An arginine on a helix is the most distinctive residue of this site on thioredoxin domain-containing protein 17 from Miridae. The binder facing it is a 118-residue nanobody, numbered sequentially along its chain. All structures are computed rather than measured, and each effect on binding is a judgement drawn from how a predicted interface is rated.

Target sequence: MSIEKHTESDFCKVTELADNLDGKGDSVFLLFMASRREDGVRWCPDCVKAEPVIDGFLEKCSLTKNAHLIVVDLEKTYLRDPTNPYYTSEKFCLRKVPTLMAWNGTIKLEEEDCMSESLLKNLFQCVL

Starting nanobody: QVQLVESGGGLVQAGGSLRLSCAASGSIFSNYDMGWYRQAPGKERELVAAIWADDGKTYYADSVKGRFTISRDNAKNTVYLQMNSLKPEDTAVYYCAALDTVTIRAYWGQGTQVTVSS

This is the structural model for those sequences.
């Protein structure tokens, strides 16, 4: 089995999608990323570096249960606005991109940690 | 740690001007993204203008572009919001906010009332 990817940005749509998939008994992961500029390049260099590493890791995986990756694209001005609901939510407490976390977990991989194969294995262990 | 104190609010006729000030105390001011937010009764707090610590660039909400100007004076640890061509819909409590670019912690002032009458 391979992970199913979703792209969404709106807080309510992300949380509704994650909640619905979790309610089916599927595993849900969230990847917060810098949105793309008009030239197609993400505004955060760390996201540019991490994306192929995360994608390559997930392509190699043989999953034992249904799993979903919700890629949440965020504008720079939105992320740097501390009134945004991802910042204020106790569940997410979002500060940086890239950030990768399980919907039902407490561990967040931030920035360069998103490129560590050992940390990725640990985060996705429940579906491997 | 930083404390923020807003001033300069008040009552003004439509078409008039006000200048808000936000004095910061405590930590090094130059490390903070500074912003002005406003909240009208029954509405959510919204970002009005910001000035970024890293590049000094400014952001304005579409509703205030061309009318409002944010600036900072690092020597006085103060950020300003010059508000021109004021409209009744600009009526709100205006809050100064600071975002520490290292810890990503937000600090808020207590707010200053701006009322624009027709």
């Amino acid at each position: 089995m391979s992970i199913e990817k979703h792209t969404e940005s709106d807080f309510c749509k992300v949380t509704e999608l994650a909640d619905n998939l979790d309610g089916k008994g599927d595993s849900v992961f969230l990847l917060f990323m810098a949105s793309r500029r008009e030239d197609g390049v993400r505004w955060c260099p760390d996201c540019v570096k991490a994306e192929p590493v995360i994608d390559g890791f997930l392509e190699k995986c043989s999953l034992t249960k249904n799993a979903h990756l919700i890629v949440v694209d965020l504008e720079k001005t939105y992320l740097r606005d501390p009134t945004n609901p991802y910042y204020t939510s106790e569940k997410f407490c979002l500060r940086k991109v890239p950030t990768l976390m399980a919907w039902n977990g407490t561990i967040k991989l931030e920035e360069e940690d998103c490129m560590s194969e050992s940390l990725l294995k640990n985060l996705f262990q429940c579906v491997l | 740690q930083v404390q923020l104190v807003e001033s300069g609010g008040g009552l003004v006729q439509a078409g008039g001007s006000l200048r808000l000030s936000c004095a910061a105390s405590g930590s090094i001011f130059s490390n903070y993204d500074m912003g002005w937010y406003r909240q009208a009764p029954g509405k959510e707090r919204e970002l009005v203008a910001a000035i970024w610590a890293d590049d000094g660039k400014t952001y304005y909400a579409d509703s205030v572009k061309g009318r409002f100007t944010i600036s900072r004076d690092n020597a006085k640890n103060t950020v300003y919001l010059q508000m021109n061509s004021l409209k009744p819909e600009d009526t709100a409590v205006y809050y100064c906010a600071a975002l520490d670019t290292v810890t990503i912690r937000a600090y808020w002032g207590q707010g200053t009332q701006v009322t624009v009458s027709s």

The target's arginine, Arg80, is joined by Lys76, Thr77 and Tyr87 in helices and by Asp81, Pro82, Thr83, Arg95 and Lys96 in loops. At the outset, the binder's Asp33 and Asp54 form salt bridges with Arg80, while its Trp52 and Leu99 lie against that residue. Its Ile104 and Ala106 hydrogen-bond through their backbones to target Tyr87. Each step makes one or more swaps in the baseline, the best nanobody so far.

## Step 1: Arginine at 33

With arginine in place of Asp33, the variant is predicted to bind less strongly than the baseline. This CDR1 aspartate pairs with target Arg80, and after the swap the binder cannot be placed reliably. Repulsion between the arginines is a plausible cause, and Asp33 stays.

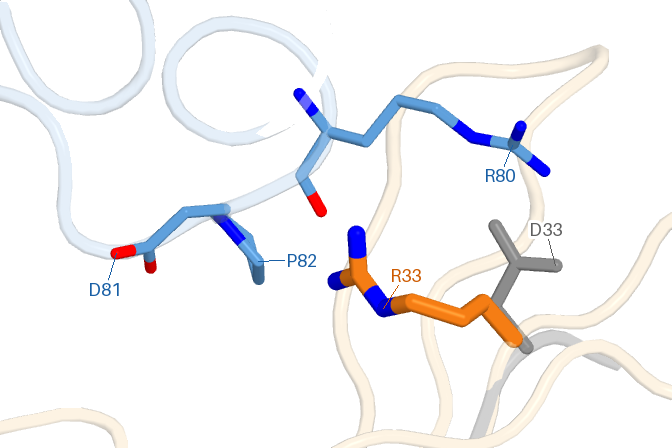
Arginine (orange) in place of Asp33 (gray) is overlaid on the earlier pose, with target Arg80, Asp81 and Pro82 in blue. Dashes in these pictures mark polar contacts in a single prediction; a bond that most other predictions lack is treated as absent in the text.

## Step 2: Threonine at 59

Threonine in place of Tyr59 raises predicted affinity. The CDR2 tyrosine only grazes target Thr77, and the smaller threonine has no consistent partner in this model. The contacts do not explain the gain, but Thr59 enters the baseline.

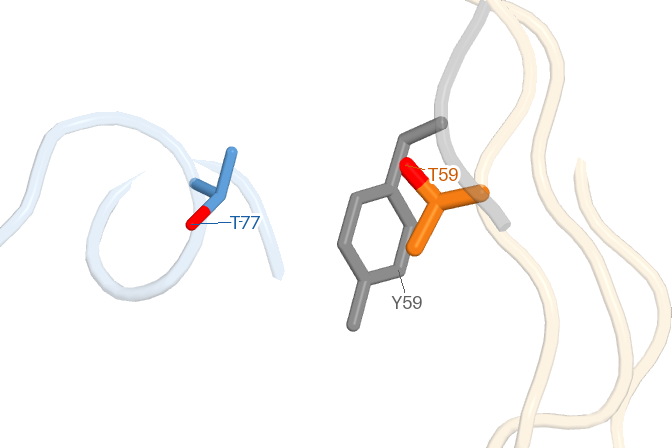
Threonine in place of Tyr59 is shown with target Thr77.

## Step 3: Glutamate at 52

The computed effect of glutamate in place of Trp52 is unfavorable for binding. The CDR2 tryptophan rests against target Thr77 and Arg80, whereas the variant has no dependable pose and is set aside. A carboxylate may be costly to shield from water here, even near an arginine.

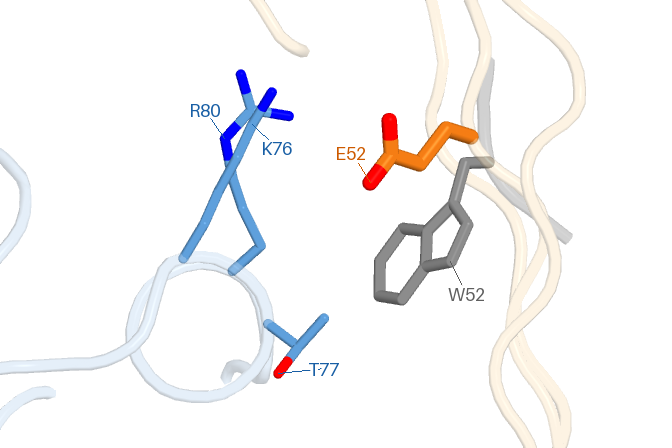
Glutamate in place of Trp52 is overlaid on the earlier pose beside target Lys76, Thr77 and Arg80.

## Step 4: Leucine at 52

Leucine in place of Trp52 is expected to yield a tighter binder. It only brushes target Thr77 and Arg80, against which the indole lies, so added contact is not the explanation. A smaller hydrophobic side chain may let neighboring residues settle more comfortably. Leu52 is carried forward.

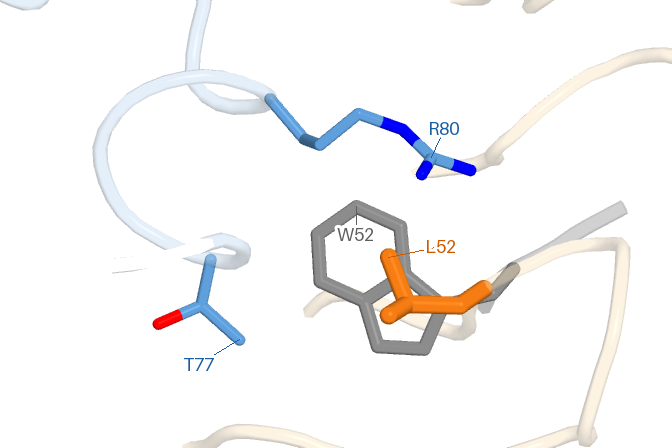
Leucine in place of Trp52 is shown with target Thr77 and Arg80.

## Step 5: Isoleucine at 101

With isoleucine in place of Thr101, the variant is modelled as binding more strongly and becomes the baseline. Both residues make only glancing contact from CDR3 with target Arg80. Trading a hydroxyl for hydrocarbon may suit this edge of the interface, though the contacts show no difference.

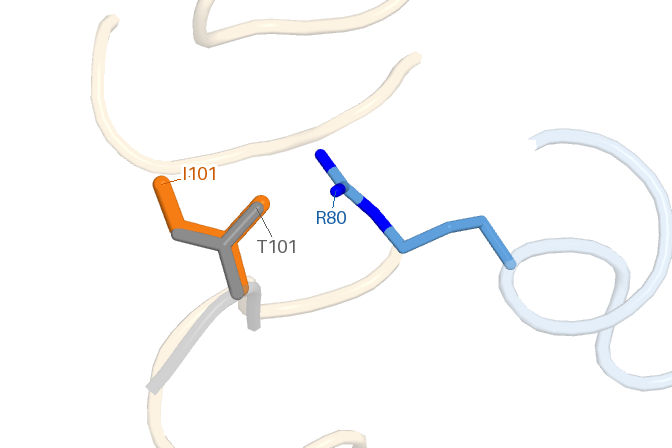
Isoleucine in place of Thr101 is shown with target Arg80.

## Step 6: Tyrosine at 52

Tyrosine in place of Leu52 leaves predicted affinity about unchanged. In the current baseline, the leucine leans on target Lys76, which also forms a salt bridge with binder Asp55. Tyrosine lies against target Thr77 and Arg80 instead, and that bridge disappears. The gain and loss may cancel, and Leu52 is retained.

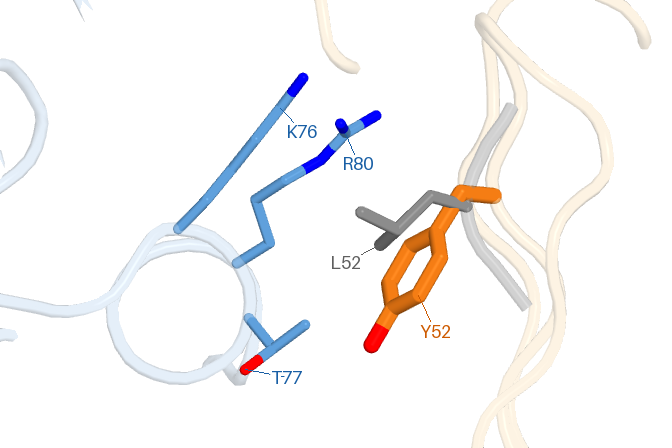
Tyrosine in place of Leu52 is shown with target Lys76, Thr77 and Arg80.

## Step 7: Aspartate at 101

The predicted effect of aspartate in place of Ile101 is strongly unfavorable. Like isoleucine, the new acid scarcely reaches target Arg80, and binder Asp54 loses its salt bridge to that arginine. The extra negative charge seems to disturb an existing pairing without supplying its own, and Ile101 stays.

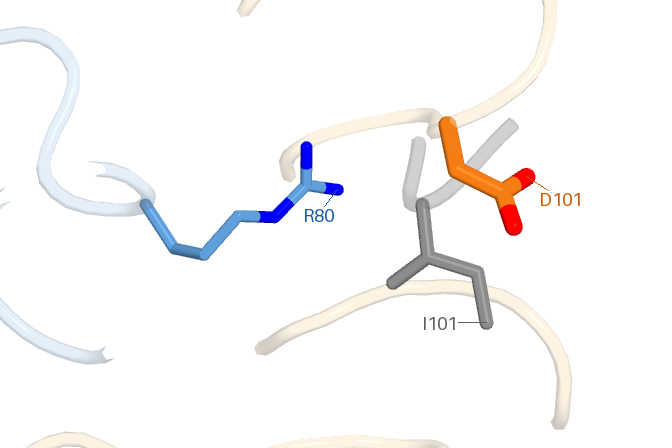
Aspartate in place of Ile101 is shown with target Arg80.

## Step 8: Asparagine at 33

Asparagine in place of Asp33 is predicted to yield a far looser binder. The baseline's salt bridge to target Arg80 gives way to a complex of uncertain arrangement. Because asparagine is nearly the same shape but neutral, the charge itself probably matters. The swap is dropped.

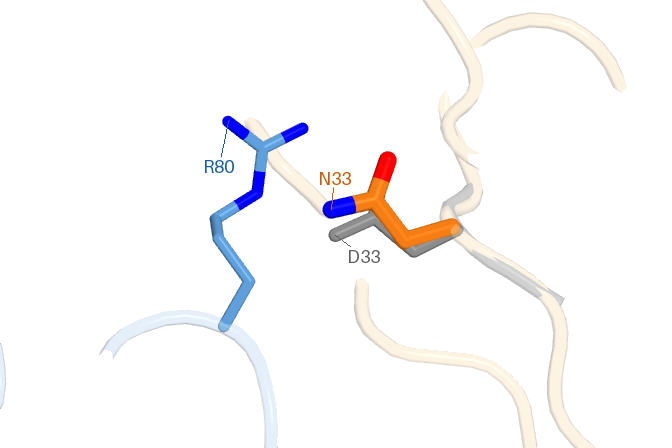
Asparagine in place of Asp33 is overlaid on the earlier pose beside target Arg80.

## Step 9: Proline at 53, valine at 59

With proline in place of Ala53 and valine in place of Thr59, the variant is expected to bind much less strongly. In the baseline's CDR2, Ala53 skims target Arg80 and Thr59 now rests on target Thr77; the variant has no trustworthy placement. Proline restricts the backbone and valine removes a hydroxyl, but their effects cannot be separated. Neither is kept.

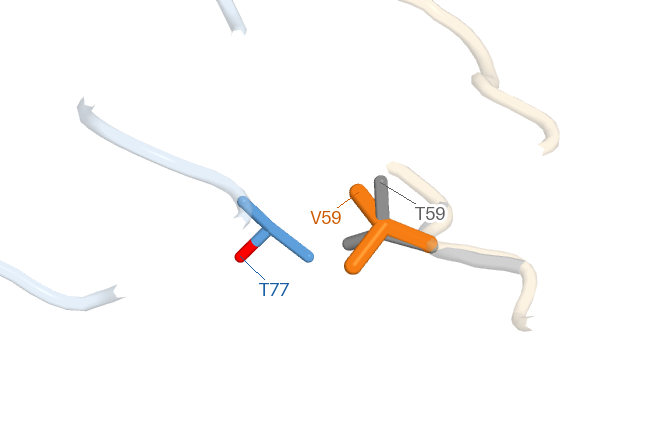
Valine in place of Thr59 is overlaid on the earlier pose beside target Thr77.

## Step 10: Asparagine at 52, aspartate at 99

Asparagine in place of Leu52, with aspartate in place of Leu99, sharply lowers computed affinity. These leucines, in CDR2 and CDR3, sit against target Lys76 and Arg80 respectively, and without them no reliable pose emerges. Lysine and arginine have hydrocarbon stems that may prefer nonpolar neighbors, although neither swap can be blamed alone. Both leucines remain.

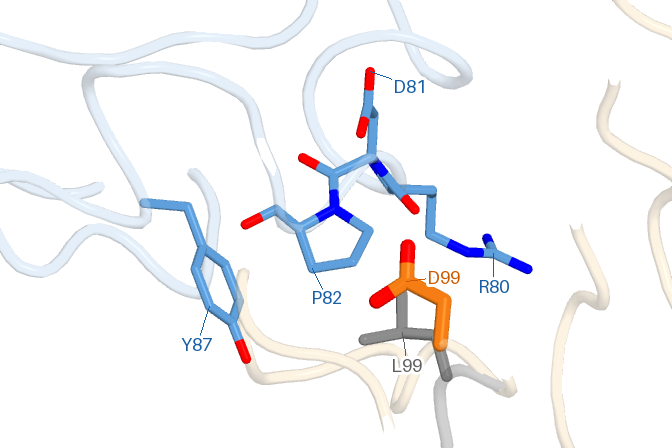
Aspartate in place of Leu99 is overlaid on the earlier pose beside target Arg80, Asp81, Pro82 and Tyr87.

## Step 11: Tryptophan at 106

The modelled effect of tryptophan in place of Ala106 is highly unfavorable for binding. The CDR3 alanine fits against target Pro82. In a shifted pose, tryptophan contacts and hydrogen-bonds to target Tyr87, and its backbone bonds to that of target Arg95.

In the binder's framework, Tyr37 gives up its hydrogen bond to target Asp81 and its packing against Asp81 and Thr83, turning to the target's Pro82 backbone and Thr88. Binder Gln39 gains a hydrogen bond to target Glu90. The bulky ring apparently forces a poorer overall fit despite these new contacts, and Ala106 stays.

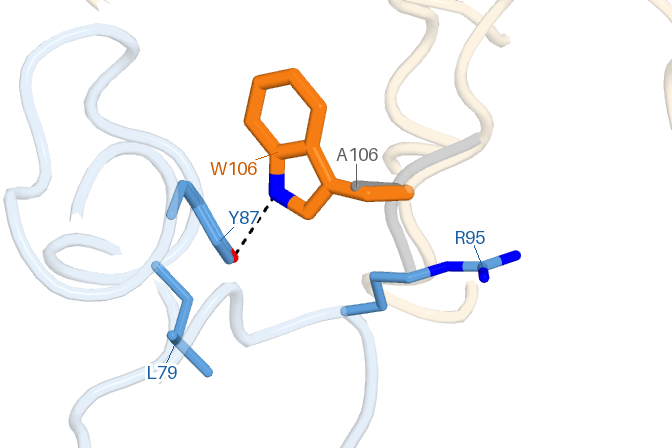
Tryptophan in place of Ala106 is shown with target Leu79, Tyr87 and Arg95, the old binder overlaid on the new pose.

## Step 12: Glutamate at 54

Glutamate in place of Asp54 yields a looser binder in the prediction and is not adopted. The CDR2 aspartate bridges to both Lys76 and Arg80 of the target, whereas glutamate pairs only with Lys76. Binder Leu52 and Asp55 also lose their contacts with that lysine. Since the charge is unchanged, the extra methylene probably upsets the geometry.

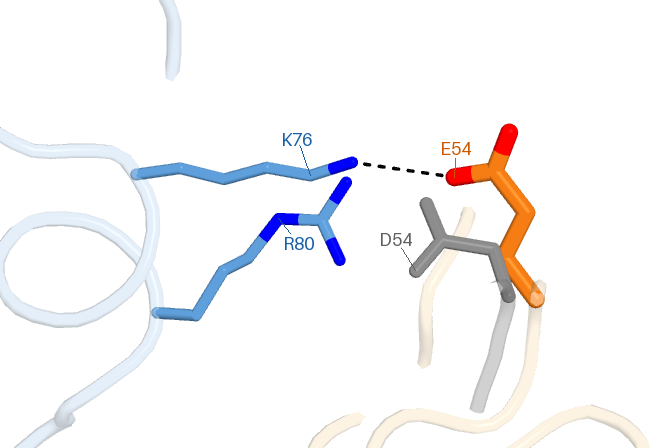
Glutamate in place of Asp54 is shown with target Lys76 and Arg80.

## Step 13: Tyrosine at 52, asparagine at 99

With tyrosine in place of Leu52 and asparagine in place of Leu99, predicted binding is far weaker than the baseline's. The leucines contact target Lys76 and Arg80, while the variant cannot be positioned with confidence and is discarded. Tyrosine alone is about neutral in step 6, which points to the loss of the hydrophobic Leu99, though the swaps could interact.

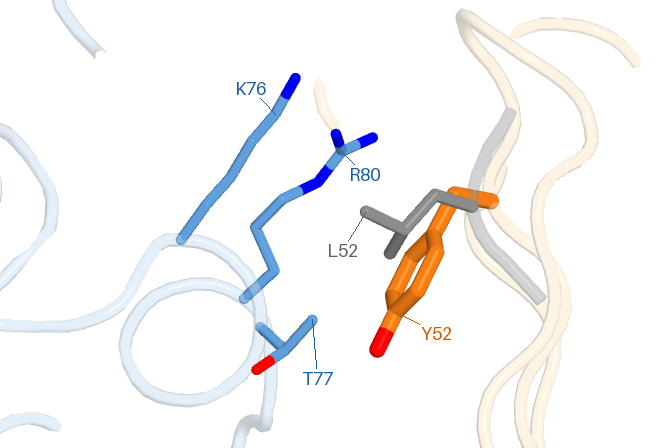
Tyrosine in place of Leu52 is shown with target Lys76, Thr77 and Arg80.

## Step 14: Glutamate at 52 again

Glutamate in place of Leu52 greatly lowers predicted affinity. It replaces leucine's packing against target Lys76 with a salt bridge, but binder Asp55 loses its own bridge to that lysine. Another acid near binder Asp54 and Asp55 may simply compete for the same partner. The baseline keeps leucine.

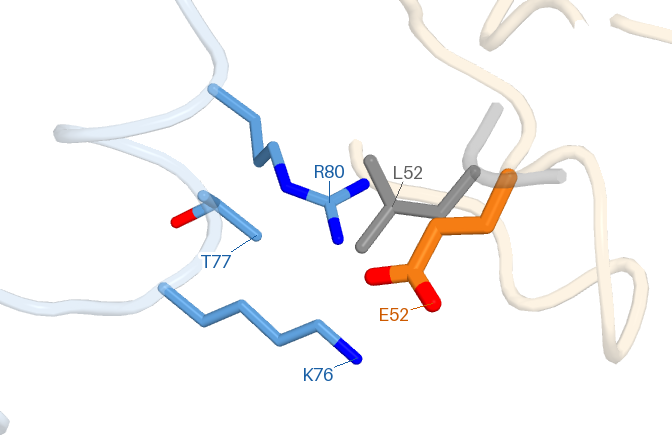
Glutamate in place of Leu52 is shown with target Lys76, Thr77 and Arg80.

## Step 15: Tryptophan at 33

The computed effect of tryptophan in place of Asp33 is very unfavorable. The salt bridge to target Arg80 is no longer possible, and no convincing pose is found. Although an indole can stack against arginine, it appears to be no substitute for negative charge here. Asp33 remains.

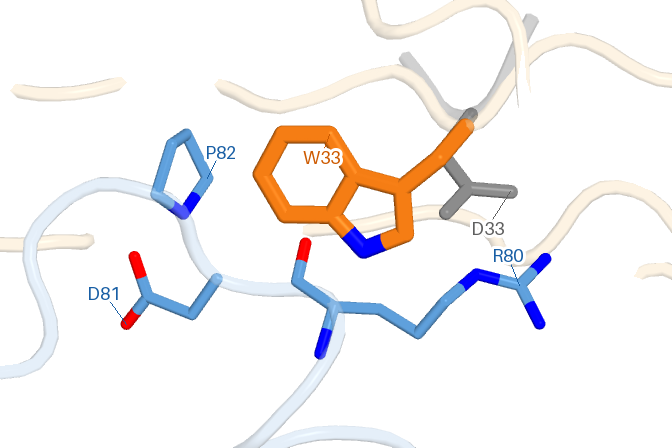
Tryptophan in place of Asp33 is overlaid on the earlier pose beside target Arg80, Asp81 and Pro82.

## Step 16: Glutamine at 55

Glutamine in place of Asp55 is expected to yield a looser binder. The CDR2 aspartate forms a salt bridge with target Lys76, while the longer, neutral amide finds no lasting contact. Loss of the charge pair is the likely reason, and Asp55 is kept.

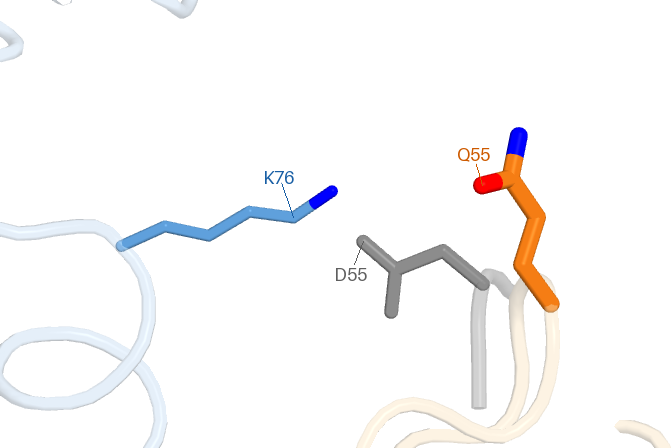
Glutamine in place of Asp55 is shown with target Lys76.

## Step 17: Tyrosine at 101

With tyrosine in place of Ile101, the variant is predicted to bind less strongly. The ring presses against target Arg80, which isoleucine hardly reaches, and binder Leu52 gains contact with the same arginine. These added contacts leave the decline unexplained, and Ile101 stays.

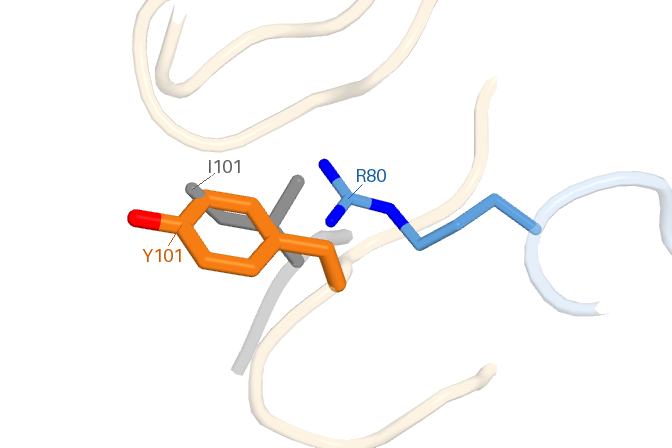
Tyrosine in place of Ile101 is shown with target Arg80.

## Step 18: Leucine at 32, threonine at 105

Leucine in place of Tyr32, with threonine in place of Arg105, raises predicted affinity. Position 32 in CDR1 has no stable target contact before or after, and position 105 in CDR3 only grazes target Tyr87 in either form. Elsewhere, binder Leu52 gains packing against target Arg80, and binder Leu99 against target Tyr87. The benefit may therefore be indirect and cannot be assigned to either swap. Both are carried forward.

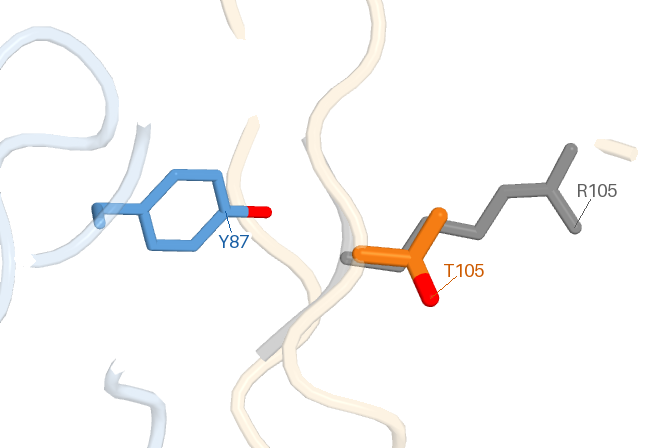
Threonine in place of Arg105 is shown with target Tyr87.

## The resulting design and the site's preferences

The best design overall carries Leu32, Leu52, Thr59, Ile101 and Thr105. It is predicted to bind far better than the starting nanobody, with moderate confidence in the modelled interface.

Final sequence: QVQLVESGGGLVQAGGSLRLSCAASGSIFSNLDMGWYRQAPGKERELVAAILADDGKTTYADSVKGRFTISRDNAKNTVYLQMNSLKPEDTAVYYCAALDIVTITAYWGQGTQVTVSS

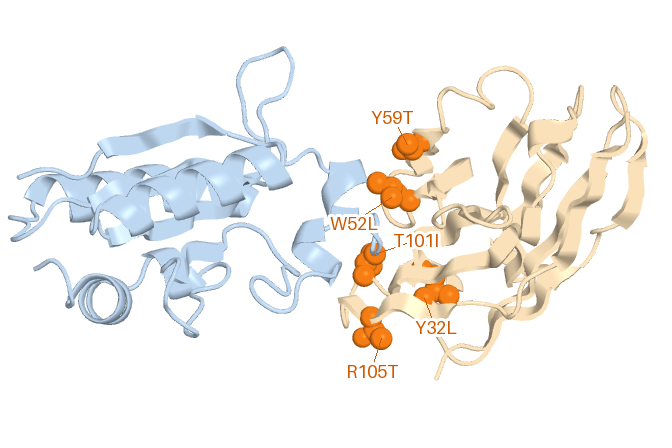
The whole final complex shows the target in pale blue and the binder in pale orange, with side chains that differ from the start as orange spheres.

The predictions favor short acidic side chains around the target's Lys76 and Arg80: binder Asp33 for the arginine, Asp55 for the lysine and Asp54 for both. Beside them they favor hydrophobic residues of moderate size, namely leucine at 52 (where tyrosine does about as well), isoleucine at 101 and, on the evidence of paired swaps, leucine at 99.

Toward the target's loops, they favor a small residue at binder position 106, against target Pro82. The binder's Tyr37 meets target Asp81 and Thr83, its Trp108 meets Thr83, its Ile104 meets Tyr87 and Arg95, and its Lys57 rests on the helical Thr77, although no swap tests these positions.

The predictions argue against neutralizing Asp33 or Asp55, lengthening Asp54, adding acids at 52 or 101, making 99 polar, or placing large rings at 101 or 106. What they favor for this target is a set of well-placed aspartates with compact nonpolar neighbors.